# Designing an antibody against a Tnp1/En/Spm-like protein

The target is a transposase Tnp1/En/Spm-like domain-containing protein from Mesangiospermae.

Target sequence: MLISINLYLTMSFIFYFRSIKNSKKKCNLLDISGSGKIVAEGHWSSSDPNQLVHFVPLGPNAMRVWVDMPSIPDALLWRPTSELECIKDAVGTTIAWPSKKVVVL

Starting antibody Fv, with each chain numbered sequentially: VH: EVQLVESGGGLVRPGRSLRLSCTVSGFPLSKGSMSWVRQAPGKGLEWISFISTKSLGGTKEYAASVKGRFTISRDDSKNIAYLQMNSLKTEDTAVYYCTRLTDVPRRGYSSDENNVWGQGTTVTVSS VL: DIQMTQSPSSLSASVGDRVTITCRTSQDSSNNLAWYQQKPGKAPKLLIFDADILLTGVPSRFSGSGSGTVFTLTISSLQPEDFAAYYCQQRHGLRTTFGQGTRLEIK

Modelled complex:
């Protein structure tokens, strides 16, 4: 409970501040199913295929994205981990997302 | 609260073996990768080993200084990670920490919540 | 393995001083560099990730910068609690290397 409350406060204040500093990296994540729906708002940090994301190389045609705000919290991740299965689990950390499903704003 | 507690340190003679344990509480070990880091008296930090989750293949890595002599392992059902140290040398004398060295911190979490460290266990290798 | 060299190895300073610690690496690994603080008898504490990202609860007087093979940690106005050892850390794949450390001591 305390961690969840702290996450909300930190996310709304600090992440918003960091998003302003990284405005040209802001992006929307599209649903991997092809529905065209936005599942999250975030900002991208790397497209280097050798960058690890949760100890897995990003690989080609992928981007490392900080998840800032969920839009569809139960949407499944492209690359789930033992700790992260859905968008809601990834808020406040980074994930790999297909480049074609990242819409840079 | 996530806690890591190292045990199994002690005084041993060169050439002998020890097994260190890292007992994890407040967090399922099965969900996290683990590292061992040591610090010789008055010296800096030295990463020595890593093990990934079973879902990522249980991949193991070692520093050159210990490769071939040390073996990292995990028992997720007991929530314990291990470091088997064989052919110990006097230069292996150190405090040994188990820790989560995350490659992706979570914002909103403090340093201690992202990178949990144990208190360390002391290994002394001498004649 | 990557070799990492911190400079200076030790430093004496007064409360209120600005200090800078440099970490040089043998290989370019982008910005996969972290900074740790360690006080005597305590486990290390992560301060900065990805060269310049401060974790929650880290005072804003700490900052990181650099790219390629040269990185810096700056403390803009030293406080009594900042006297500690500092380590840079870099990851290449699943392998990790720490710098040899910098001891920051009170004058």
């Amino acid at each position: 409970m305390l961690i969840s409350i702290n996450l909300y406060l930190t996310m709304s204040f600090i992440f918003y501040f960091r998003s302003i500093k990284n405005s040209k990296k802001k992006c929307n994540l599209l649903d991997i199913s092809g529905s065209g729906k936005i599942v999250a708002e975030g900002h991208w940090s790397s497209s280097d295929p050798n960058q690890l994301v949760h100890f897995v190389p990003l690989g080609p045609n992928a981007m490392r994205v900080w998840v800032d705000m969920p839009s569809i919290p139960d949407a499944l991740l492209w690359r789930p981990t033992s700790e992260l299965e859905c968008i809601k689990d990834a808020v406040g950390t980074t994930i790999a997302w297909p480049s074609k499903k990242v819409v840079v704003l | 609260e996530v806690q890591l507690v190292e045990s199994g340190g002690g005084l041993v003679r060169p050439g002998r073996s020890l097994r260190l344990s890292c007992t994890v509480s407040g967090f399922p070990l099965s969900k996290g990768s683990m590292s061992w880091v040591r610090q010789a008296p008055g010296k800096g930090l030295e990463w020595i080993s890593f093990i990934s989750t079973k879902s990522l293949g249980g991949t193991k890595e070692y520093a050159a200084s210990v490769k071939g002599r040390f073996t990292i392992s995990r028992d997720d059902s007991k929530n314990i990670a291990y470091l088997q140290m064989n052919s110990l040398k006097t230069e292996d004398t150190a405090v040994y920490y188990c820790t989560r060295l995350t490659d992706v911190p979570r914002r909103g979490y403090s340093s201690d919540e992202n990178n949990v460290w144990g208190q360390g266990t002391t290994v002394t290798v001498s004649s | 393995d990557i070799q990492m060299t911190q400079s200076p190895s030790s430093l004496s300073a007064s409360v209120g001083d600005r200090v800078t610690i440099t970490c040089r690496t043998s290989q370019d690994s982008s910005n996969n560099l972290a900074w740790y603080q360690q006080k005597p008898g305590k486990a290390p504490k992560l301060l900065i990730f990805d060269a310049d990202i401060l974790l929650t609860g880290v005072p804003s007087r700490f900052s990181g910068s650099g790219s390629g093979t040269v990185f810096t940690l700056t403390i803009s106005s030293l406080q009594p609690e900042d006297f500690a050892a500092y380590y840079c850390q870099q990851r290449h794949g699943l392998r990790t290397t720490f710098g040899q450390g910098t001891r920051l001591e009170i004058k």

All structures and outcomes here are computed predictions, not laboratory measurements.

## 1. Heavy 107

Taking the starting antibody as the template, what does aspartate in place of heavy Arg107, in CDR-H3, do?

Predicted affinity falls, and the template stays. Arg107 lies against the target's Trp66 and forms a backbone-to-backbone hydrogen bond with Gly92. With aspartate, no reliable binding pose emerges. A short, negatively charged side chain probably makes a poor partner for the tryptophan ring.

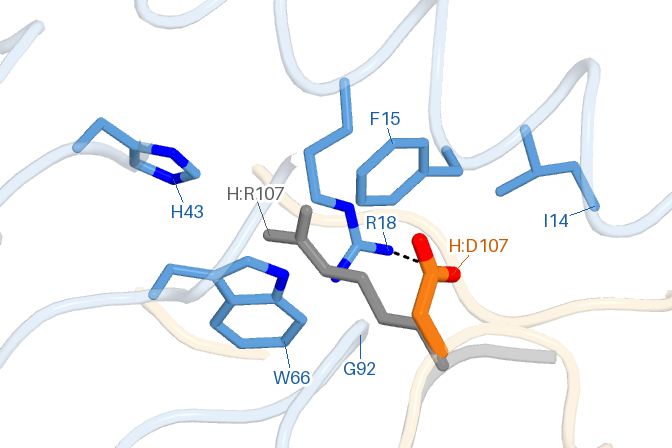
Aspartate (new side chain, orange) in place of heavy Arg107 (old, gray), with target residues in blue, including Trp66 and Gly92. In every panel, a dashed line is a polar contact in that particular model; a bond that most other predictions lack is treated as absent in the text.

## 2. Heavy 30 and 53

What follows from tyrosine in place of heavy Ser30 (CDR-H1) and isoleucine in place of heavy Thr53 (CDR-H2)?

Predicted affinity hardly moves, so neither swap is kept. Both original residues only graze the target's Ser82. Ile53 does the same, while Tyr30 finds no lasting partner, so the added bulk seems to go unused.

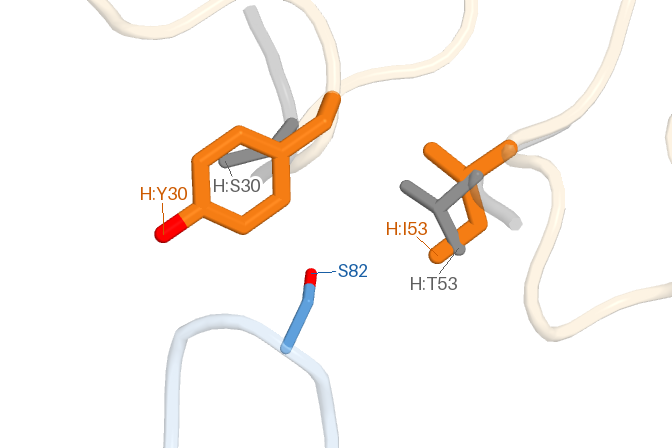
Tyrosine in place of heavy Ser30 and isoleucine in place of heavy Thr53, with target Ser82.

## 3. Heavy 107

How does the design fare with isoleucine in place of heavy Arg107?

It is expected to bind about as well as the template, which is retained. Isoleucine preserves the contact with the target's Trp66 and the backbone bond to Gly92, and also rests against that glycine. Heavy Val104 gains contact with target Thr94. Position 107 apparently can do without a positive charge.

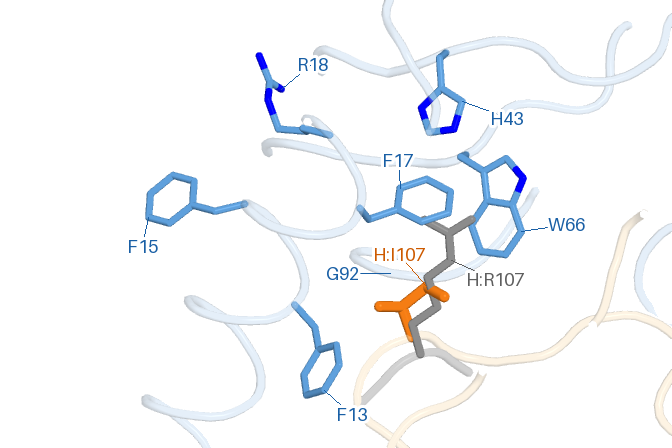
Isoleucine in place of heavy Arg107, with target residues including Phe13, Trp66 and Gly92.

## 4. Heavy 33 and light 93

What is the effect of alanine in place of heavy Ser33 (CDR-H1) with asparagine in place of light Gly93 (CDR-L3)?

Predicted affinity rises, and this design becomes the template. Position 33 sits against the target's Phe55 before and after, position 93 still just brushes Leu52, and heavy Val104 gains contact with target Thr93. Removing a hydroxyl beside an aromatic ring may help, but the contacts change little and neither swap can be credited alone.

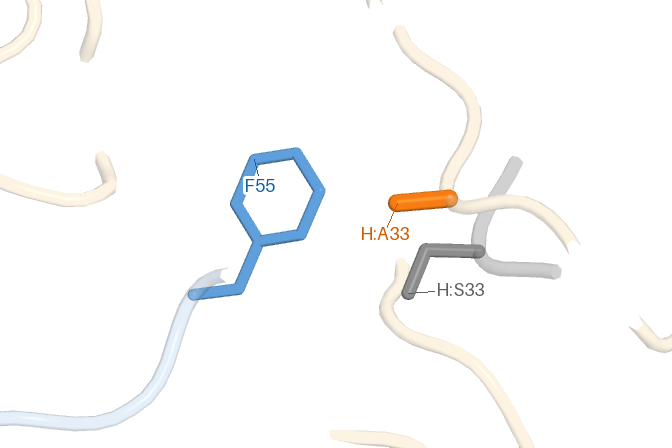
Alanine in place of heavy Ser33, with target Phe55.

## 5. Heavy 103 and light 30

Where do isoleucine in place of heavy Asp103 (CDR-H3) and tyrosine in place of light Ser30 (CDR-L1) lead?

This design is expected to be a much weaker binder and is dropped. Asp103 nestles against the target's His54 and Phe55 and hydrogen-bonds to their backbone, whereas Ser30 only skims Gln51. After the swaps, there is no dependable pose. Isoleucine's side chain cannot form hydrogen bonds, which makes it the likelier cause, though the tyrosine may contribute.

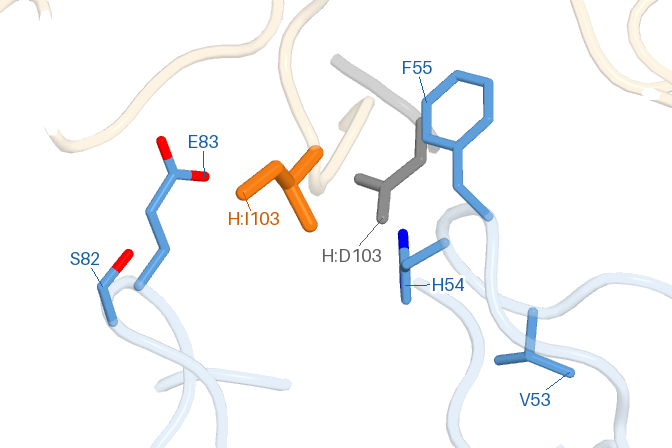
Isoleucine in place of heavy Asp103, with target residues including Val53, His54 and Phe55.

## 6. Heavy 50 and light 49

What happens with leucine in place of both heavy Phe50 (CDR-H2) and light Phe49 (framework)?

Predicted affinity falls, so both phenylalanines stay. Heavy Phe50 meets the target's Phe55 and light Phe49 meets Trp66, but neither leucine holds a contact, perhaps for lack of reach and a flat face. Heavy Arg107 gains a salt bridge to target Asp68, and light Asn32 a hydrogen bond to Arg64. However, heavy Asp103 now lies near the similarly charged target Glu83.

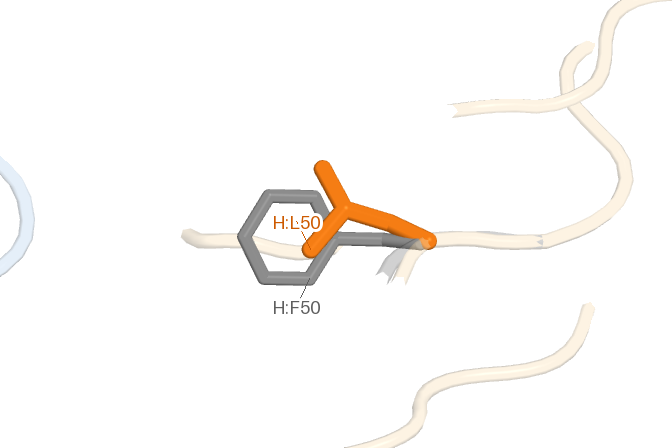
Leucine in place of heavy Phe50, with the old binder laid onto the new pose and no target residue close enough to draw.

## 7. Heavy 50 and 109

How does glutamine in place of heavy Phe50 perform alongside arginine in place of heavy Tyr109 (CDR-H3)?

A weaker binder is expected, and the template stands. Glutamine loses the contact with the target's Phe55, and arginine loses tyrosine's faint touch on Tyr8. The pose moves, and heavy Arg100 gives up its salt bridge to target Glu83. Both replacements of Phe50 so far suggest that its ring matters, although each comes with another swap.

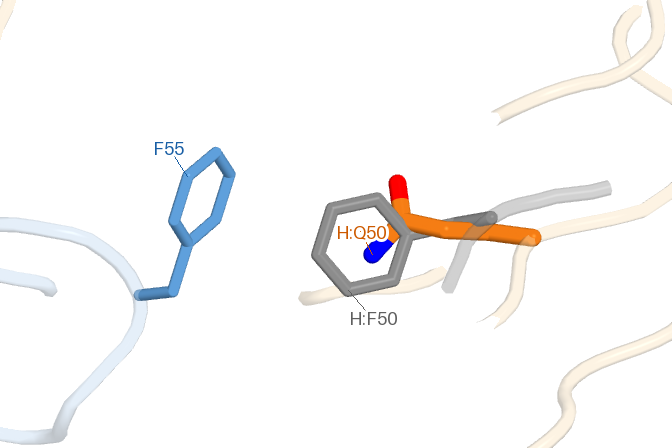
Glutamine in place of heavy Phe50, with target Phe55.

## 8. Heavy 104

What does isoleucine in place of heavy Val104, in CDR-H3, change?

Predicted affinity stays about level, and the swap is not adopted. Valine lies against the target's Trp66, Thr93 and Thr94, while isoleucine contacts His54 and Thr93. Heavy Arg107 also loses touch with target Tyr16. The larger hydrophobic side chain seems merely to trade some neighbours for others.

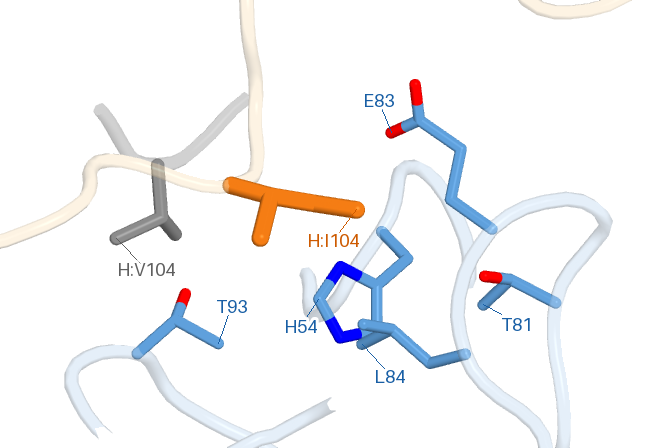
Isoleucine in place of heavy Val104, with the old binder laid onto the new pose and target residues including His54 and Thr93.

## 9. Heavy 107 and 108

What comes of glycine in place of heavy Arg107 and valine in place of its CDR-H3 neighbour Gly108?

Predicted affinity falls sharply, and the design is set aside. In the template, Arg107 leans on the target's Tyr16 and Trp66, and Gly108 brushes Tyr8 and Ser12. The new design has no trustworthy pose. Glycine leaves no side chain to cover the aromatic rings, and valine may forbid a bend that the loop needs. Either could be responsible.

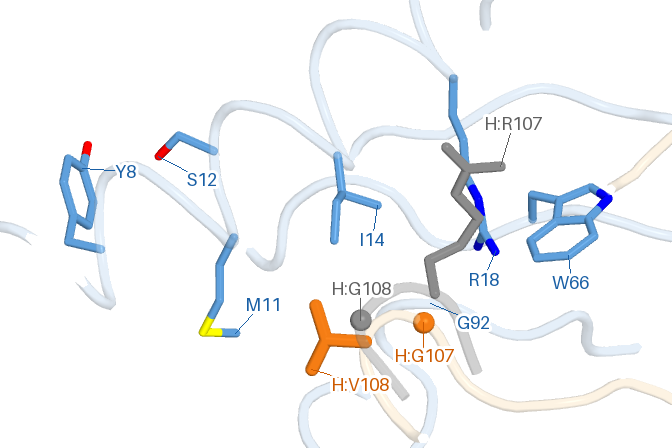
Glycine in place of heavy Arg107 and valine in place of heavy Gly108, with target residues including Tyr8, Ser12 and Trp66.

## 10. Heavy 53 and 104

What results from histidine in place of heavy Thr53 and threonine in place of heavy Val104?

The design is expected to be a stronger binder and takes over as the template. Thr53 has no stable partner, but histidine reaches the target's Phe55. Threonine, shaped much like valine, stays against target Trp66 and Thr94 while adding hydrogen bonds to Arg64 and Thr94. Its hydroxyl plausibly suits these partly polar strands, though either swap may supply the gain. Heavy Lys31 and Arg106 also settle against target Ser82 and Gly92, respectively.

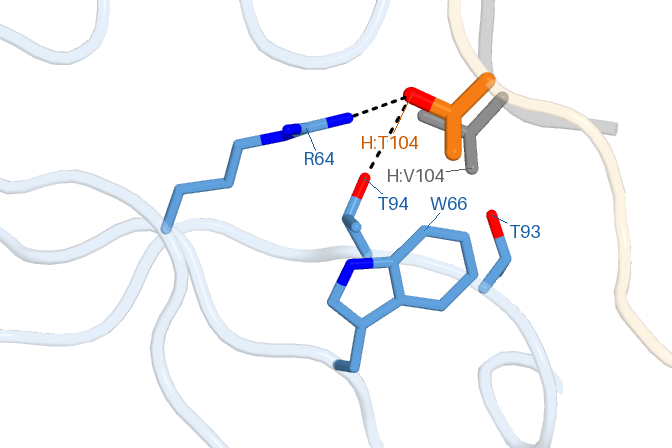
Threonine in place of heavy Val104, with target Arg64, Trp66, Thr93 and Thr94.

## 11. Heavy 103 and 106

How does CDR-H3 respond to alanine in place of heavy Asp103 and methionine in place of heavy Arg106?

A far weaker binder is expected, so the template is unchanged. Asp103 hydrogen-bonds to the target's backbone at His54 and Phe55, and Arg106 does so at Asp89 and Val91 while resting on Gly92. With the swaps, no convincing pose is found. Neither new side chain can reproduce those bonds, a likely explanation, although the two losses cannot be weighed separately.

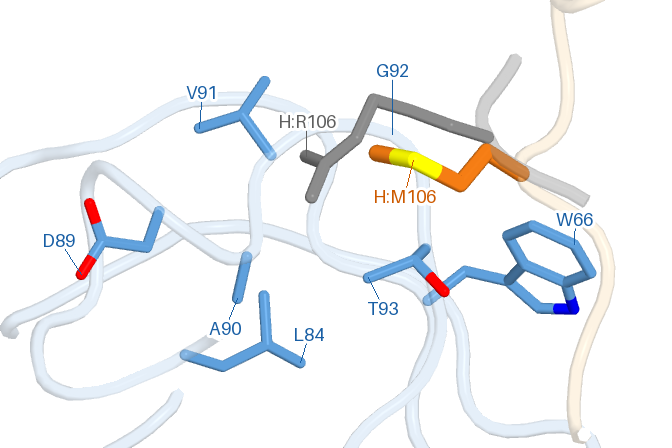
Methionine in place of heavy Arg106, with target residues including Asp89, Val91 and Gly92.

## 12. Heavy 56 and 101

What do methionine in place of heavy Leu56 (CDR-H2) and tyrosine in place of heavy Leu101 (CDR-H3) bring?

Predicted affinity falls, and both leucines remain. Leu56 covers the target's Phe55 and Val56, whereas methionine keeps only Phe55. Tyr101 turns a glancing contact with Phe55 into a full one, and light Phe49 gains contact with target Trp66. Yet heavy Lys31 loses its hold on target Ser82, and heavy Thr104 its bond to Arg64. Extra bulk around Phe55 may displace contacts elsewhere.

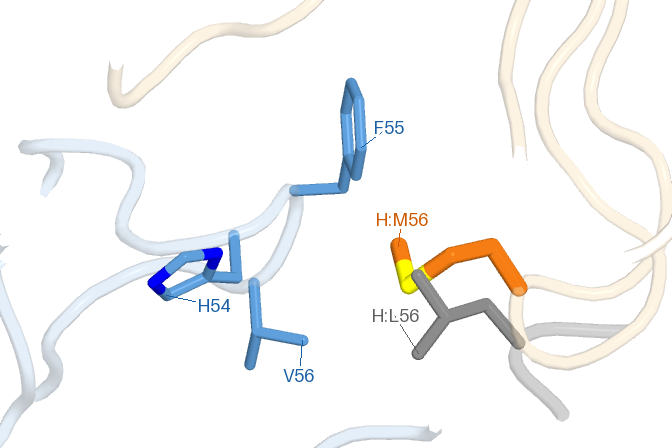
Methionine in place of heavy Leu56, with target His54, Phe55 and Val56.

## 13. Heavy 107

On the present template, what does isoleucine in place of heavy Arg107 do?

Predicted affinity rises, making this the new template. Isoleucine gives up the target's Tyr16 but keeps Trp66 and Gly92, including the backbone bond, and light Phe49 comes against Trp66. A compact hydrophobic side chain may suit that ring. The same swap is neutral in design 3, so its value seems to depend on the swaps adopted since, and the contacts do not fully show why.

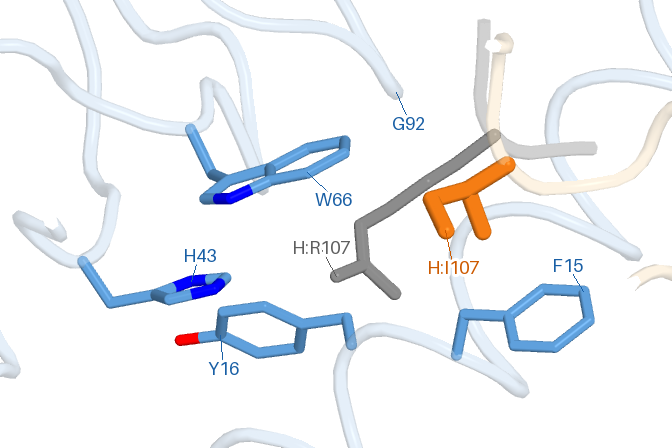
Isoleucine in place of heavy Arg107, with target residues including Tyr16, Trp66 and Gly92.

## 14. Heavy 109 and light 92

What is the outcome of leucine in place of heavy Tyr109 with arginine in place of light His92 (CDR-L3)?

This design is expected to be a stronger binder, and both swaps enter the template. Tyr109 has no consistent contact, while leucine finds a hydrophobic partner in the target's Leu7. His92 only grazes target Leu52, but the longer, positively charged arginine forms a salt bridge with Asp48 and lies along Asn50. Both pairings make chemical sense, and their shares are unknown.

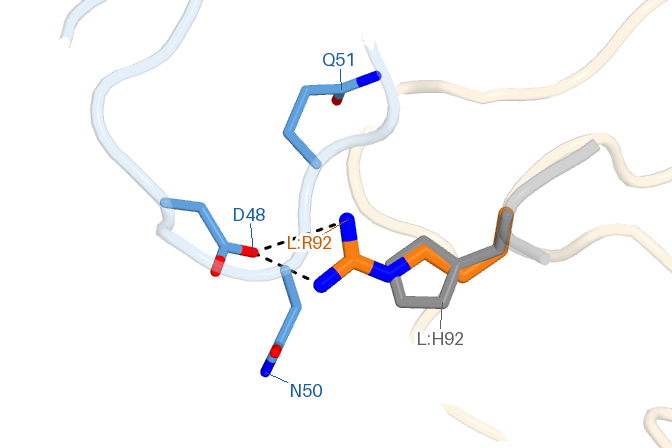
Arginine in place of light His92, with target Asp48, Asn50 and Gln51.

## 15. Heavy 28 and light 96

What follows from threonine in place of heavy Pro28 (CDR-H1) and tyrosine in place of light Thr96 (CDR-L3)?

Predicted affinity is essentially unchanged, and neither swap is carried forward. Position 28 has no persistent target contact either way. Tyr96 reaches the target's Phe55, which threonine does not, but that ring may already be well enough covered.

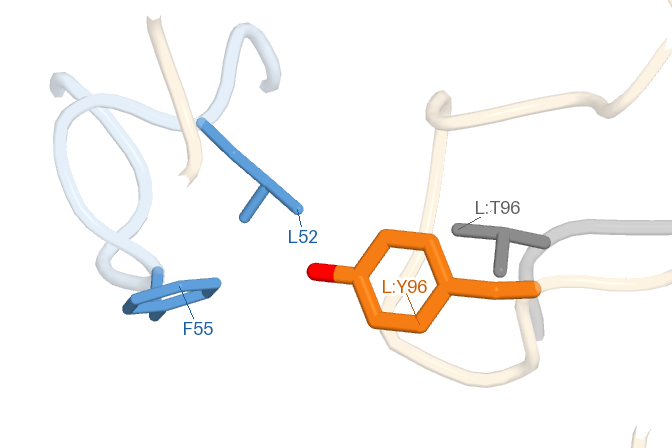
Tyrosine in place of light Thr96, with target Leu52 and Phe55.

## What the predictions favor

Design 14 is the best overall, with a confidently modelled interface and much higher predicted affinity than the start. It carries heavy Ala33, His53, Thr104, Ile107 and Leu109, with light Arg92 and Asn93.

Its sequence: VH: EVQLVESGGGLVRPGRSLRLSCTVSGFPLSKGAMSWVRQAPGKGLEWISFISHKSLGGTKEYAASVKGRFTISRDDSKNIAYLQMNSLKTEDTAVYYCTRLTDTPRIGLSSDENNVWGQGTTVTVSS VL: DIQMTQSPSSLSASVGDRVTITCRTSQDSSNNLAWYQQKPGKAPKLLIFDADILLTGVPSRFSGSGSGTVFTLTISSLQPEDFAAYYCQQRRNLRTTFGQGTRLEIK

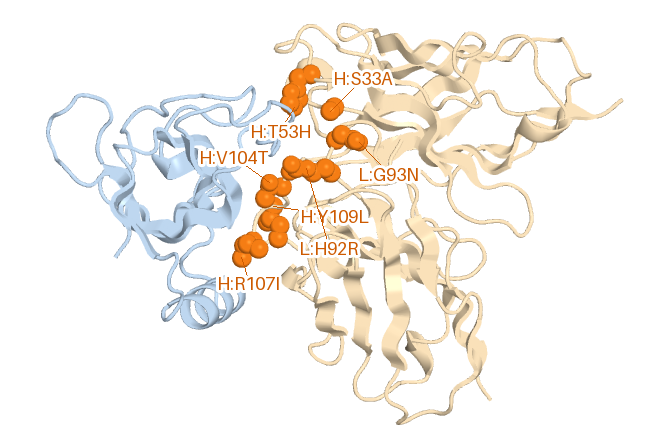
The final complex, with the target pale blue, the binder pale orange and side chains that differ from the start as orange spheres.

The predictions favor nonpolar cover for two aromatic residues of the target. Phe55, in a loop, takes small heavy Ala33, aromatic heavy Phe50, and the leucines at heavy 56 and light 94. Trp66, on a strand, takes heavy Ile107 with light Phe49 and Ile53. In this model, Ile107 also reaches the target's helical Phe13 and Tyr16, and heavy Leu109 meets Leu7.

They also favor hydrogen-bonding side chains in CDR-H3: Asp103 for the target's backbone at His54, Arg106 for its backbone at Asp89 and Val91, and Thr104 for Arg64 and Thr94. Opposite charges complete the site, with heavy Arg100 facing target Glu83, light Asp50 facing Arg64, and light Arg92 facing Asp48.

They disfavor aspartate at heavy 107. On the evidence of paired swaps, they also argue against nonpolar residues at heavy 103 and 106, losing the rings at heavy 50 and light 49, glycine and valine at heavy 107 and 108, and more bulk at heavy 56 and 101.